The target is bacterial 3-hydroxyacyl-[acyl-carrier-protein] dehydratase, FabZ.

Target sequence: MILDILEIKKRLKHRFPFLLIDRVIELEEGVSCTALKNVSINEPFFQGHFPEKPIMPGVLIVEALAQTAGIAGYSLHANADKDLSFFAGFDNVKFKTPVVPGDQLILKSKFIAKKRNIWFMEGEAFVDDKLVARADFKLATVPAPE

Starting minibinder sequence: MSRLEPEIKIAKLGIKVAKELEEDIKDFAEAFKESALEMLDFLIANAPEIKKNGASGLAHMMSLLLQVPGDPELDKKADEFLEKLEKLAKS

This is the structural model for those sequences.
């Protein structure tokens, strides 16, 4: 384990119910990060609105990959504590198998390039060493209003 | 850096997702929209908790959910969520 949840919260602004990654298990600053998320039946996104399909929403798998990428790029982001981030686009998005309660997601994200305030990232998510989702994505960072 | 127009980003994402998923995962393009609708329902149901905890992560999440092509069903739920937050702010 490289970062516990307290260290993750120092790097990511996300809080309940949006903070998804539980631990960082591999980290190469400015290059790549491997994180994990345990998917449990008590997740907020299963509450009341998934009657017969307790499947993790695919958008949240992509969000988890983006949070993992945010850890990987943190050392390259001088204003990380002051900026907001937004999704600026996606490419090559694939969801291969459903993610269900009891699964452990292994999230592997890479920083590819930064062009001005646009961060280019890649991510792959695994359960039991099998790819379940992948995406290329862009994040835009801008100063937060006071 | 200028922002990409939301409509352009949504359209490009929808086309790319549908095209790349068409053979193995046509149901997956629908599942992506279904996933976004489910997340918007979650936001509506938990608006008091979200308002209480502040906006940290909300702008980021909304940018994700509106990346699916300018879908009227998604837009309607997003408006419903924002209206609920506005009502809670007046309380």
């Amino acid at each position: 384990m490289i970062l516990d949840i307290l260290e993750i919260k120092k790097r990511l602004k996300h809080r309940f119910p949006f903070l998804l990654i539980d631990r960082v298990i591999e980290l190469e600053e400015g290059v790549s990060c491997t994180a994990l998320k345990n998917v449990s039946i008590n997740e907020p996104f299963f509450q009341g609105h998934f009657p017969e399909k307790p499947i993790m929403p695919g958008v949240l798998i992509v969000e988890a990959l983006a949070q993992t990428a945010g850890i990987a790029g943190y050392s390259l982001h001088a204003n990380a504590d002051k900026d907001l981030s937004f999704f600026a686009g996606f490419d090559n998005v694939k969801f291969k198998t459903p993610v269900v309660p009891g699964d452990q997601l292994i999230l592997k994200s890479k920083f590819i390039a930064k062009k001005r305030n646009i961060w280019f990232m890649e991510g792959e998510a695994f359960v039991d060493d099998k790819l379940v989702a992948r995406a290329d994505f862009k994040l835009a960072t801008v100063p937060a209003p006071e | 850096m200028s922002r990409l127009e939301p409509e352009i980003k949504i359209a490009k994402l929808g086309i790319k997702v549908a095209k790349e998923l068409e053979e193995d995962i046509k149901d997956f393009a629908e599942a992506f929209k279904e996933s976004a609708l489910e997340m918007l329902d979650f936001l509506i149901a938990n608006a008091p908790e979200i308002k209480k905890n502040g906006a940290s992560g909300l702008a980021h999440m909304m940018s994700l959910l509106l990346q699916v092509p300018g879908d009227p069903e998604l837009d309607k739920k997003a408006d419903e969520f924002l209206e609920k937050l506005e009502k809670l702010a007046k309380s």

All structures and binding effects described here were computed, not measured, and may be mistaken.

The S35Y variant ranked lower than the starting design, which served as the reference. In the binder's second helix, S35 had sat against target G58 and V59 and hydrogen-bonded to their backbone. With tyrosine there, the binder could not be placed reliably. A serine so close to the target's main chain probably left no room for an aromatic ring.

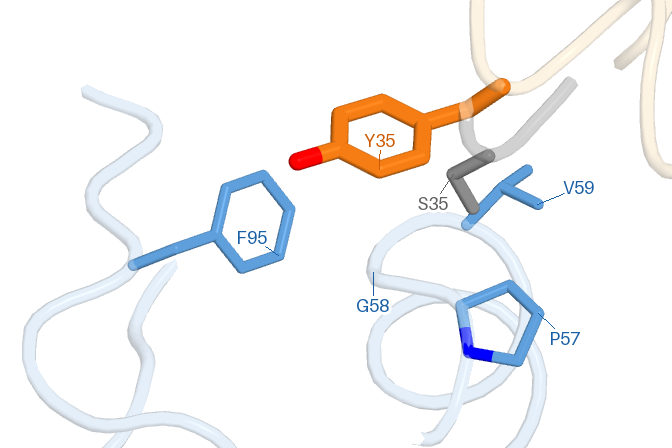
Binder S35Y near target P57, G58, V59 and F95, with the old side chain in gray, the new one in orange and target residues in blue. Throughout, dashed lines are the polar contacts of just the one model drawn; the text follows the consensus of the predictions, so the two can differ.

K9R/K16R left the ranking essentially unchanged and was not kept. Both positions lay in the binder's first helix, and neither held a steady contact with the target as lysine or arginine. Elsewhere, binder S56 came to rest against target R15. Exchanges that preserved charge away from the interface apparently mattered little.

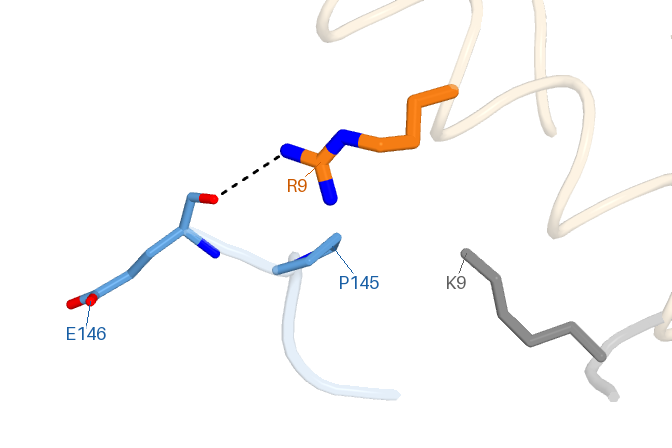
Binder K9R with target P145 and E146, the old binder superimposed on the new pose.

With S35W/F42W, the binder was predicted to bind more weakly, and its position on the target became uncertain. Besides the serine at target G58 and V59, this variant replaced a second-helix phenylalanine that had lain against target P17, P44 and F45. Crowding at position 35 would agree with the tyrosine result, but the effect of the larger ring at 42 could not be separated out.

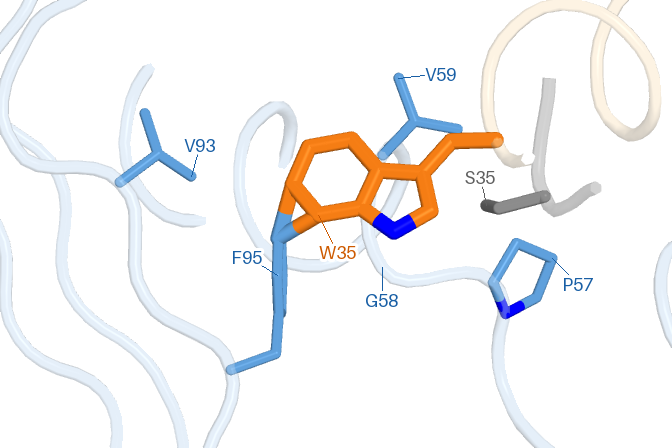
Binder S35W beside target P57, G58, V59, V93 and F95.

S35Y/E38Q was predicted to destabilize the complex and gave no dependable pose. Binder E38, about a helical turn beyond S35, had only grazed target H49, F50 and P57. Since S35Y had already ranked lower alone, the tyrosine was a sufficient explanation, and removing the nearby negative charge did not rescue it.

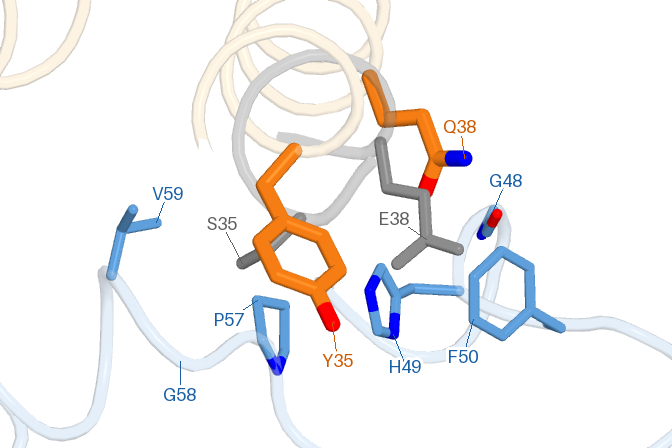
Binder S35Y/E38Q with target H49, F50, P57, G58 and V59.

The modelled interface deteriorated with H60V. From the third helix, binder H60 had hydrogen-bonded to target E63 and to both the side chain and backbone of target S85, while leaning on target F87. The valine variant had no well-defined binding mode. Valine cannot form side-chain hydrogen bonds, so it may have left the target's glutamate without a polar partner.

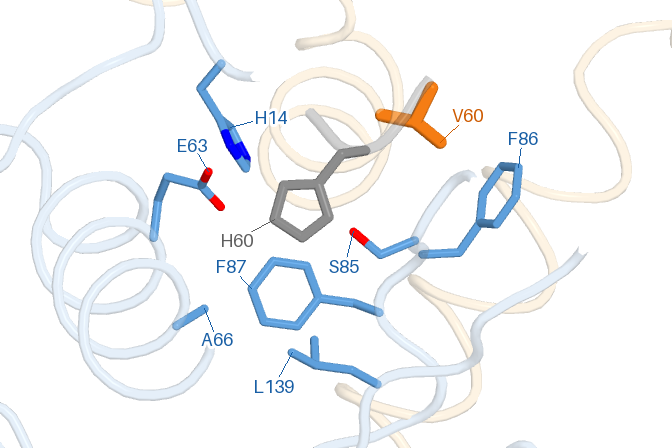
Binder H60V, overlaid on the earlier design's pose, among target H14, E63, S85, F86 and F87.

H60I ranked below the reference, and the binder again could not be positioned with confidence. Isoleucine offered more hydrophobic surface than valine, but was equally unable to hydrogen-bond to target E63 or S85. Together, the two variants suggested that this site suited histidine's flat, polar ring better than a branched aliphatic group.

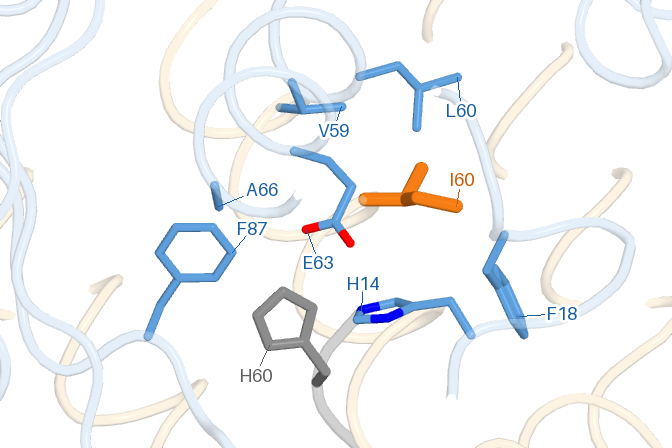
Binder H60I, overlaid on the earlier design's pose, with target H14, F18, E63 and F87.

For F28L/S63K, the prediction was weaker binding, with no trustworthy pose. Binder F28, in the loop before the second helix, had made no lasting target contact. Binder S63, in the third helix, had touched target F86 and hydrogen-bonded to the backbone of target F87. A long, charged lysine seemed poorly suited to that close approach, although the loop mutation could also have contributed.

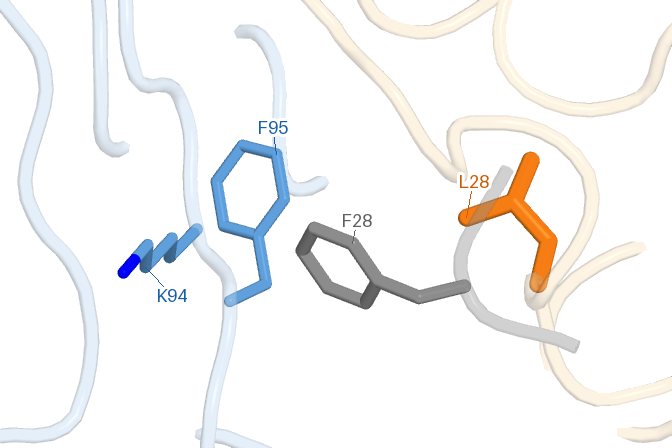
Binder F28L near target K94 and F95, with the variant placed on the earlier design's pose.

L13E/S63I ranked lower and left the arrangement of the complex unresolved. Isoleucine removed the serine hydroxyl near the backbone of target F87 and added bulk beside target F86. Binder L13 had no steady target contact at this stage, but a charge there might have disturbed the packing of the first helix. Either mutation could have been responsible.

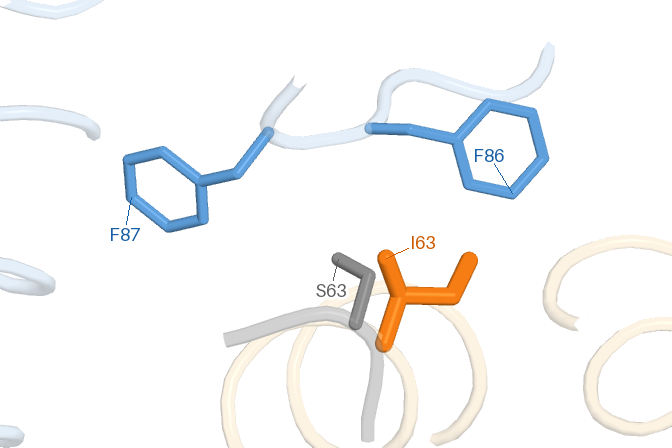
Binder S63I next to target F86 and F87.

With E34L/A36D, the modelled interface deteriorated and no reliable placement emerged. Of these second-helix residues, E34 had not engaged the target consistently, and A36 had just brushed target V59. Burying an aspartate near that valine would plausibly be costly, though it was not tested apart from the new leucine. The starting design remained the reference.

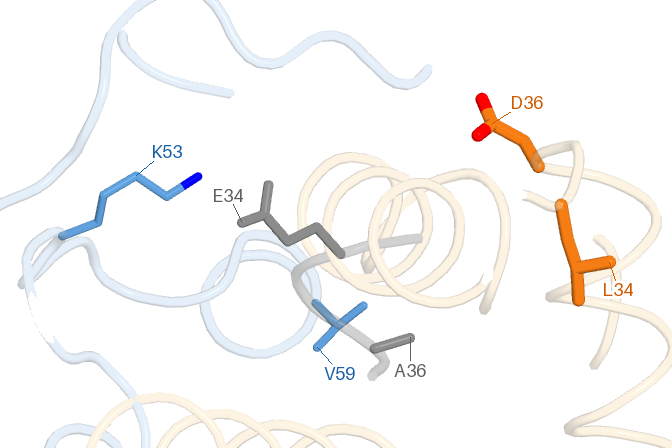
Binder E34L/A36D with target K53 and V59, the variant superimposed on the earlier design's pose.

L21A/E23S ranked far higher and became the reference. Neither original residue, both in the loop after the first helix, had held a steady contact with the target. Now A21 rested on target A88, while S23 lay against target F90 and hydrogen-bonded to its backbone. Binder D24 also formed a main-chain hydrogen bond with F90, and binder I10 reached target L84 and P145, although binder S35 lost its bond to target G58. The smaller side chains probably let the loop settle against the target strand, but the credit belonged to the pair.

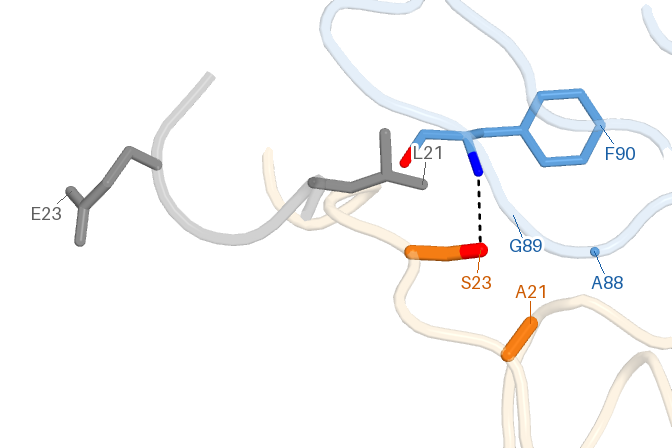
Binder L21A/E23S along target A88, G89 and F90, the old binder superimposed on the new pose.

F28D was predicted to bind far more tightly and was carried forward. In the reference, binder F28 had by now come to lie on target V93. The aspartate instead lay against target K94 and hydrogen-bonded to the backbone of target F95. Nearby, binder D24 and I25 gained main-chain hydrogen bonds to target N92 and V93, respectively, and I25 took up packing against V93. A short carboxylate can accept a backbone hydrogen bond and complement a neighboring lysine, which may have helped the loop pair with the target much like an added strand.

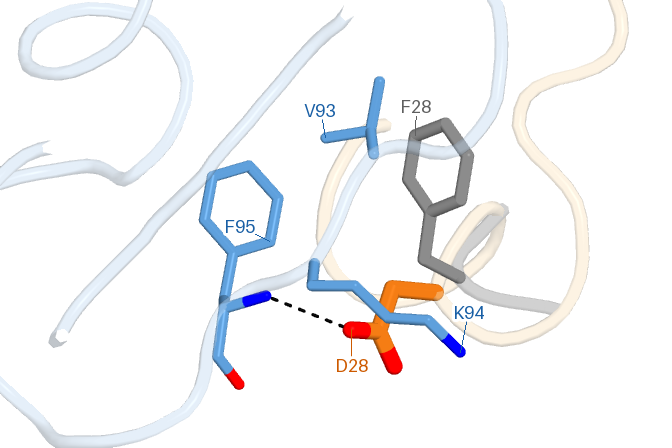
Binder F28D beside target V93, K94 and F95.

D28E/F42K was predicted to destabilize the complex severely, and the binder had no convincing pose. Lengthening binder D28 by a methylene may have spoiled its fit to the backbone of target F95. At the same time, lysine put a charge where binder F42 had covered the nonpolar target residues P44 and F45. Both were plausible causes, and their shares remained unknown.

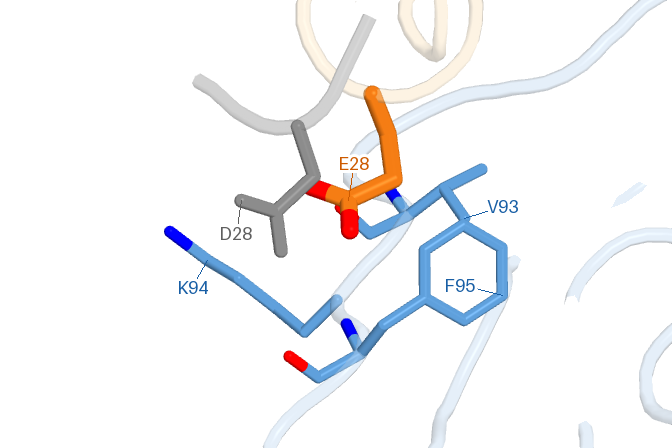
Binder D28E with target V93, K94 and F95, the variant overlaid on the earlier design's pose.

The modelled interface improved with P6R/D27E, which became the new reference. Binder D27 had only skimmed target K94, whereas the longer glutamate formed a salt bridge with it. In the first helix, P6 had lacked a steady contact, and R6 made only a glancing one with target P145. Binder H60 also shifted, gaining a hydrogen bond to target H14 and packing against target S85 and F86 while giving up its bond to the S85 backbone. Binder S56 lost its bond to the backbone of target K13. The salt bridge was the most direct explanation for the gain, but D27E was not tested alone.

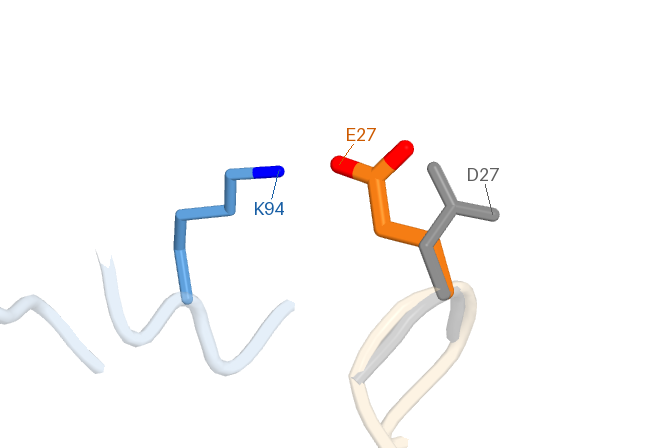
Binder D27E and target K94.

S56L/G57L ranked far below the reference. In the loop leading into the third helix, binder S56 had lain against target R15 and shared a main-chain hydrogen bond with it, while G57 had lightly touched target H14 and F18. L57 packed against those same residues, but L56 moved to target L84 and A144. Despite some new contacts elsewhere, binder L58 lost target F18, binder I10 lost target F86, and binder H60 lost its hydrogen bond to target H14. The leucines probably reshaped a turn that depended on small residues.

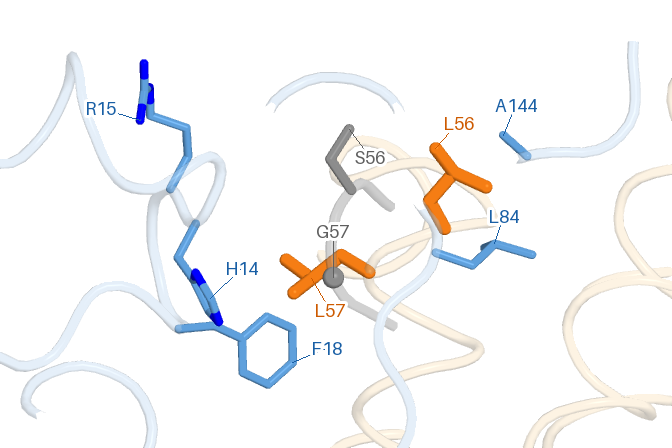
Binder S56L/G57L with target H14, R15, F18, L84 and A144, the old binder superimposed on the new pose.

Weaker binding was predicted for F42M/Q67L. Methionine kept the contacts of binder F42 with target P44 and F45. In the third helix, leucine lay against target F87, G89 and F90, but could not reproduce the hydrogen bonds from binder Q67 to the F87 and G89 backbone. Binder I25 gained contact with target F90 but lost its main-chain bond to target V93, and binder D28 came away from target K94. Covering backbone polar groups without satisfying them was a likely cost, although methionine may also have been a poorer fit than the ring.

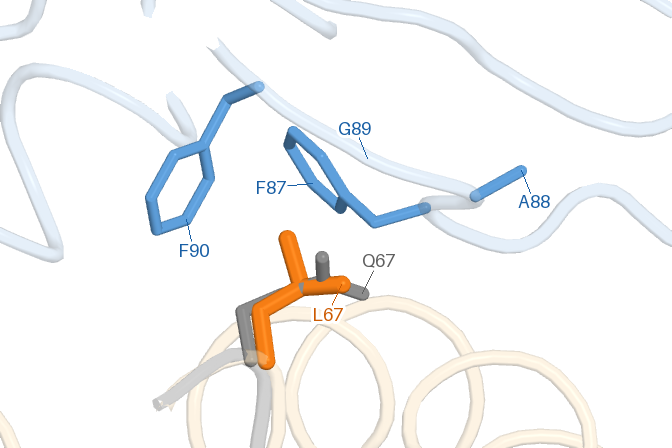
Binder Q67L against target F87, A88, G89 and F90.

A21K/D41N ranked lower. Lysine still touched target A88, as binder A21 had, but binder V17 lost its own contact with that residue. In the second helix, asparagine gave up the faint contact between binder D41 and target H49. The longer side chain at 21 may have eased the first helix away, though these small changes did not fully explain the result.

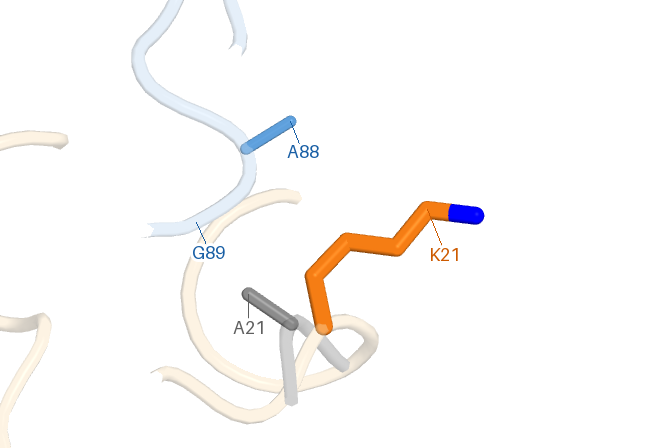
Binder A21K near target A88 and G89.

With S23A/S35A, the modelled interface deteriorated sharply. A23 still lay on target F90 but no longer hydrogen-bonded to its backbone. A35 retained only target P57, losing the packing on target G58 and V59 and the bond to the V59 backbone. The binder's loop also loosened: A21 left target A88, and D24 and I25 lost their main-chain bonds to target N92 and V93. Small size alone therefore seemed insufficient, and at least one of the hydroxyls probably helped hold the binder in register.

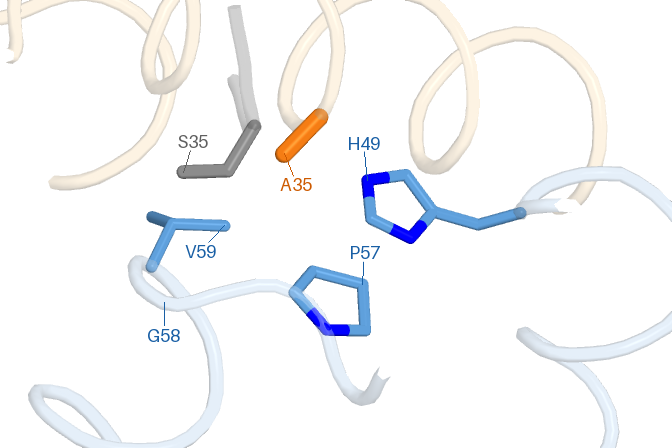
Binder S35A with target H49, P57, G58 and V59.

G14V/S56D was predicted to bind much more weakly. Valine packed against target F86, which binder G14 had scarcely reached, but its first-helix neighbors I10 and L13 lost F86, and binder V17 lost target A88. D56 gave up the main-chain bond to target R15 and only brushed target K13, R15 and F18, forming no salt bridge despite the positive charges nearby. New hydrogen bonds from binder E38 to target H49 and from binder H60 to the target S85 backbone did not compensate. Valine may have propped the helix away while aspartate unsettled the turn, but neither effect was isolated.

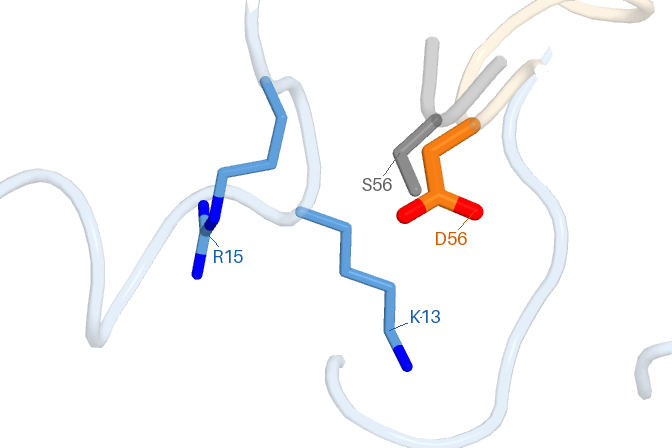
Binder S56D beside target K13 and R15.

The best design overall carried P6R/L21A/E23S/D27E/F28D. It ranked far higher than the start, and its interface was predicted with confidence.

Final sequence: MSRLEREIKIAKLGIKVAKEAESDIKEDAEAFKESALEMLDFLIANAPEIKKNGASGLAHMMSLLLQVPGDPELDKKADEFLEKLEKLAKS

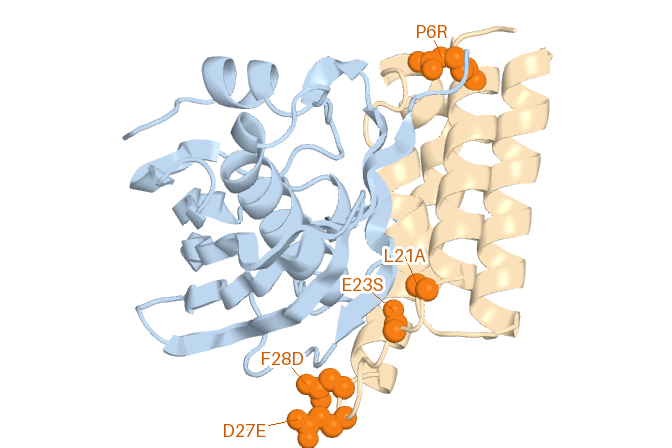
The final complex, with the target in pale blue, the binder in pale orange and the side chains that differ from the start as orange spheres.

Taken together, the predictions favored a binder loop running closely along target A88 to F95. That meant small residues at binder 21 and 23, here alanine and serine, main-chain pairing through 24 and 25, a glutamate at 27 to reach target K94, and an aspartate at 28 for the backbone of target F95. Of these, only the aspartate's benefit was isolated. The helices were favored with polar side chains where they met the target's backbone or polar groups: serine at 35 and 63, histidine at 60 and glutamine at 67, with single-mutation evidence for 35 and 60.

Hydrophobic packing surrounded these polar anchors in the model. Binder F32, M39, M61, L64 and L65 together covered target V59, L60 and F90, and binder F42 lay on target P44 and F45. Binder L43, I50 and L58 gathered around target F18, while binder I10, L13 and V17 met target F86. Most of these positions were never varied. The predictions argued against aromatic bulk at binder 35 and branched aliphatic residues at 60. With less certainty, because the mutations came in pairs, they also disfavored larger residues at 14, 21, 56, 57 and 63, charges at 36 and 42, and trading hydrogen bonds to the target's backbone for purely nonpolar contact.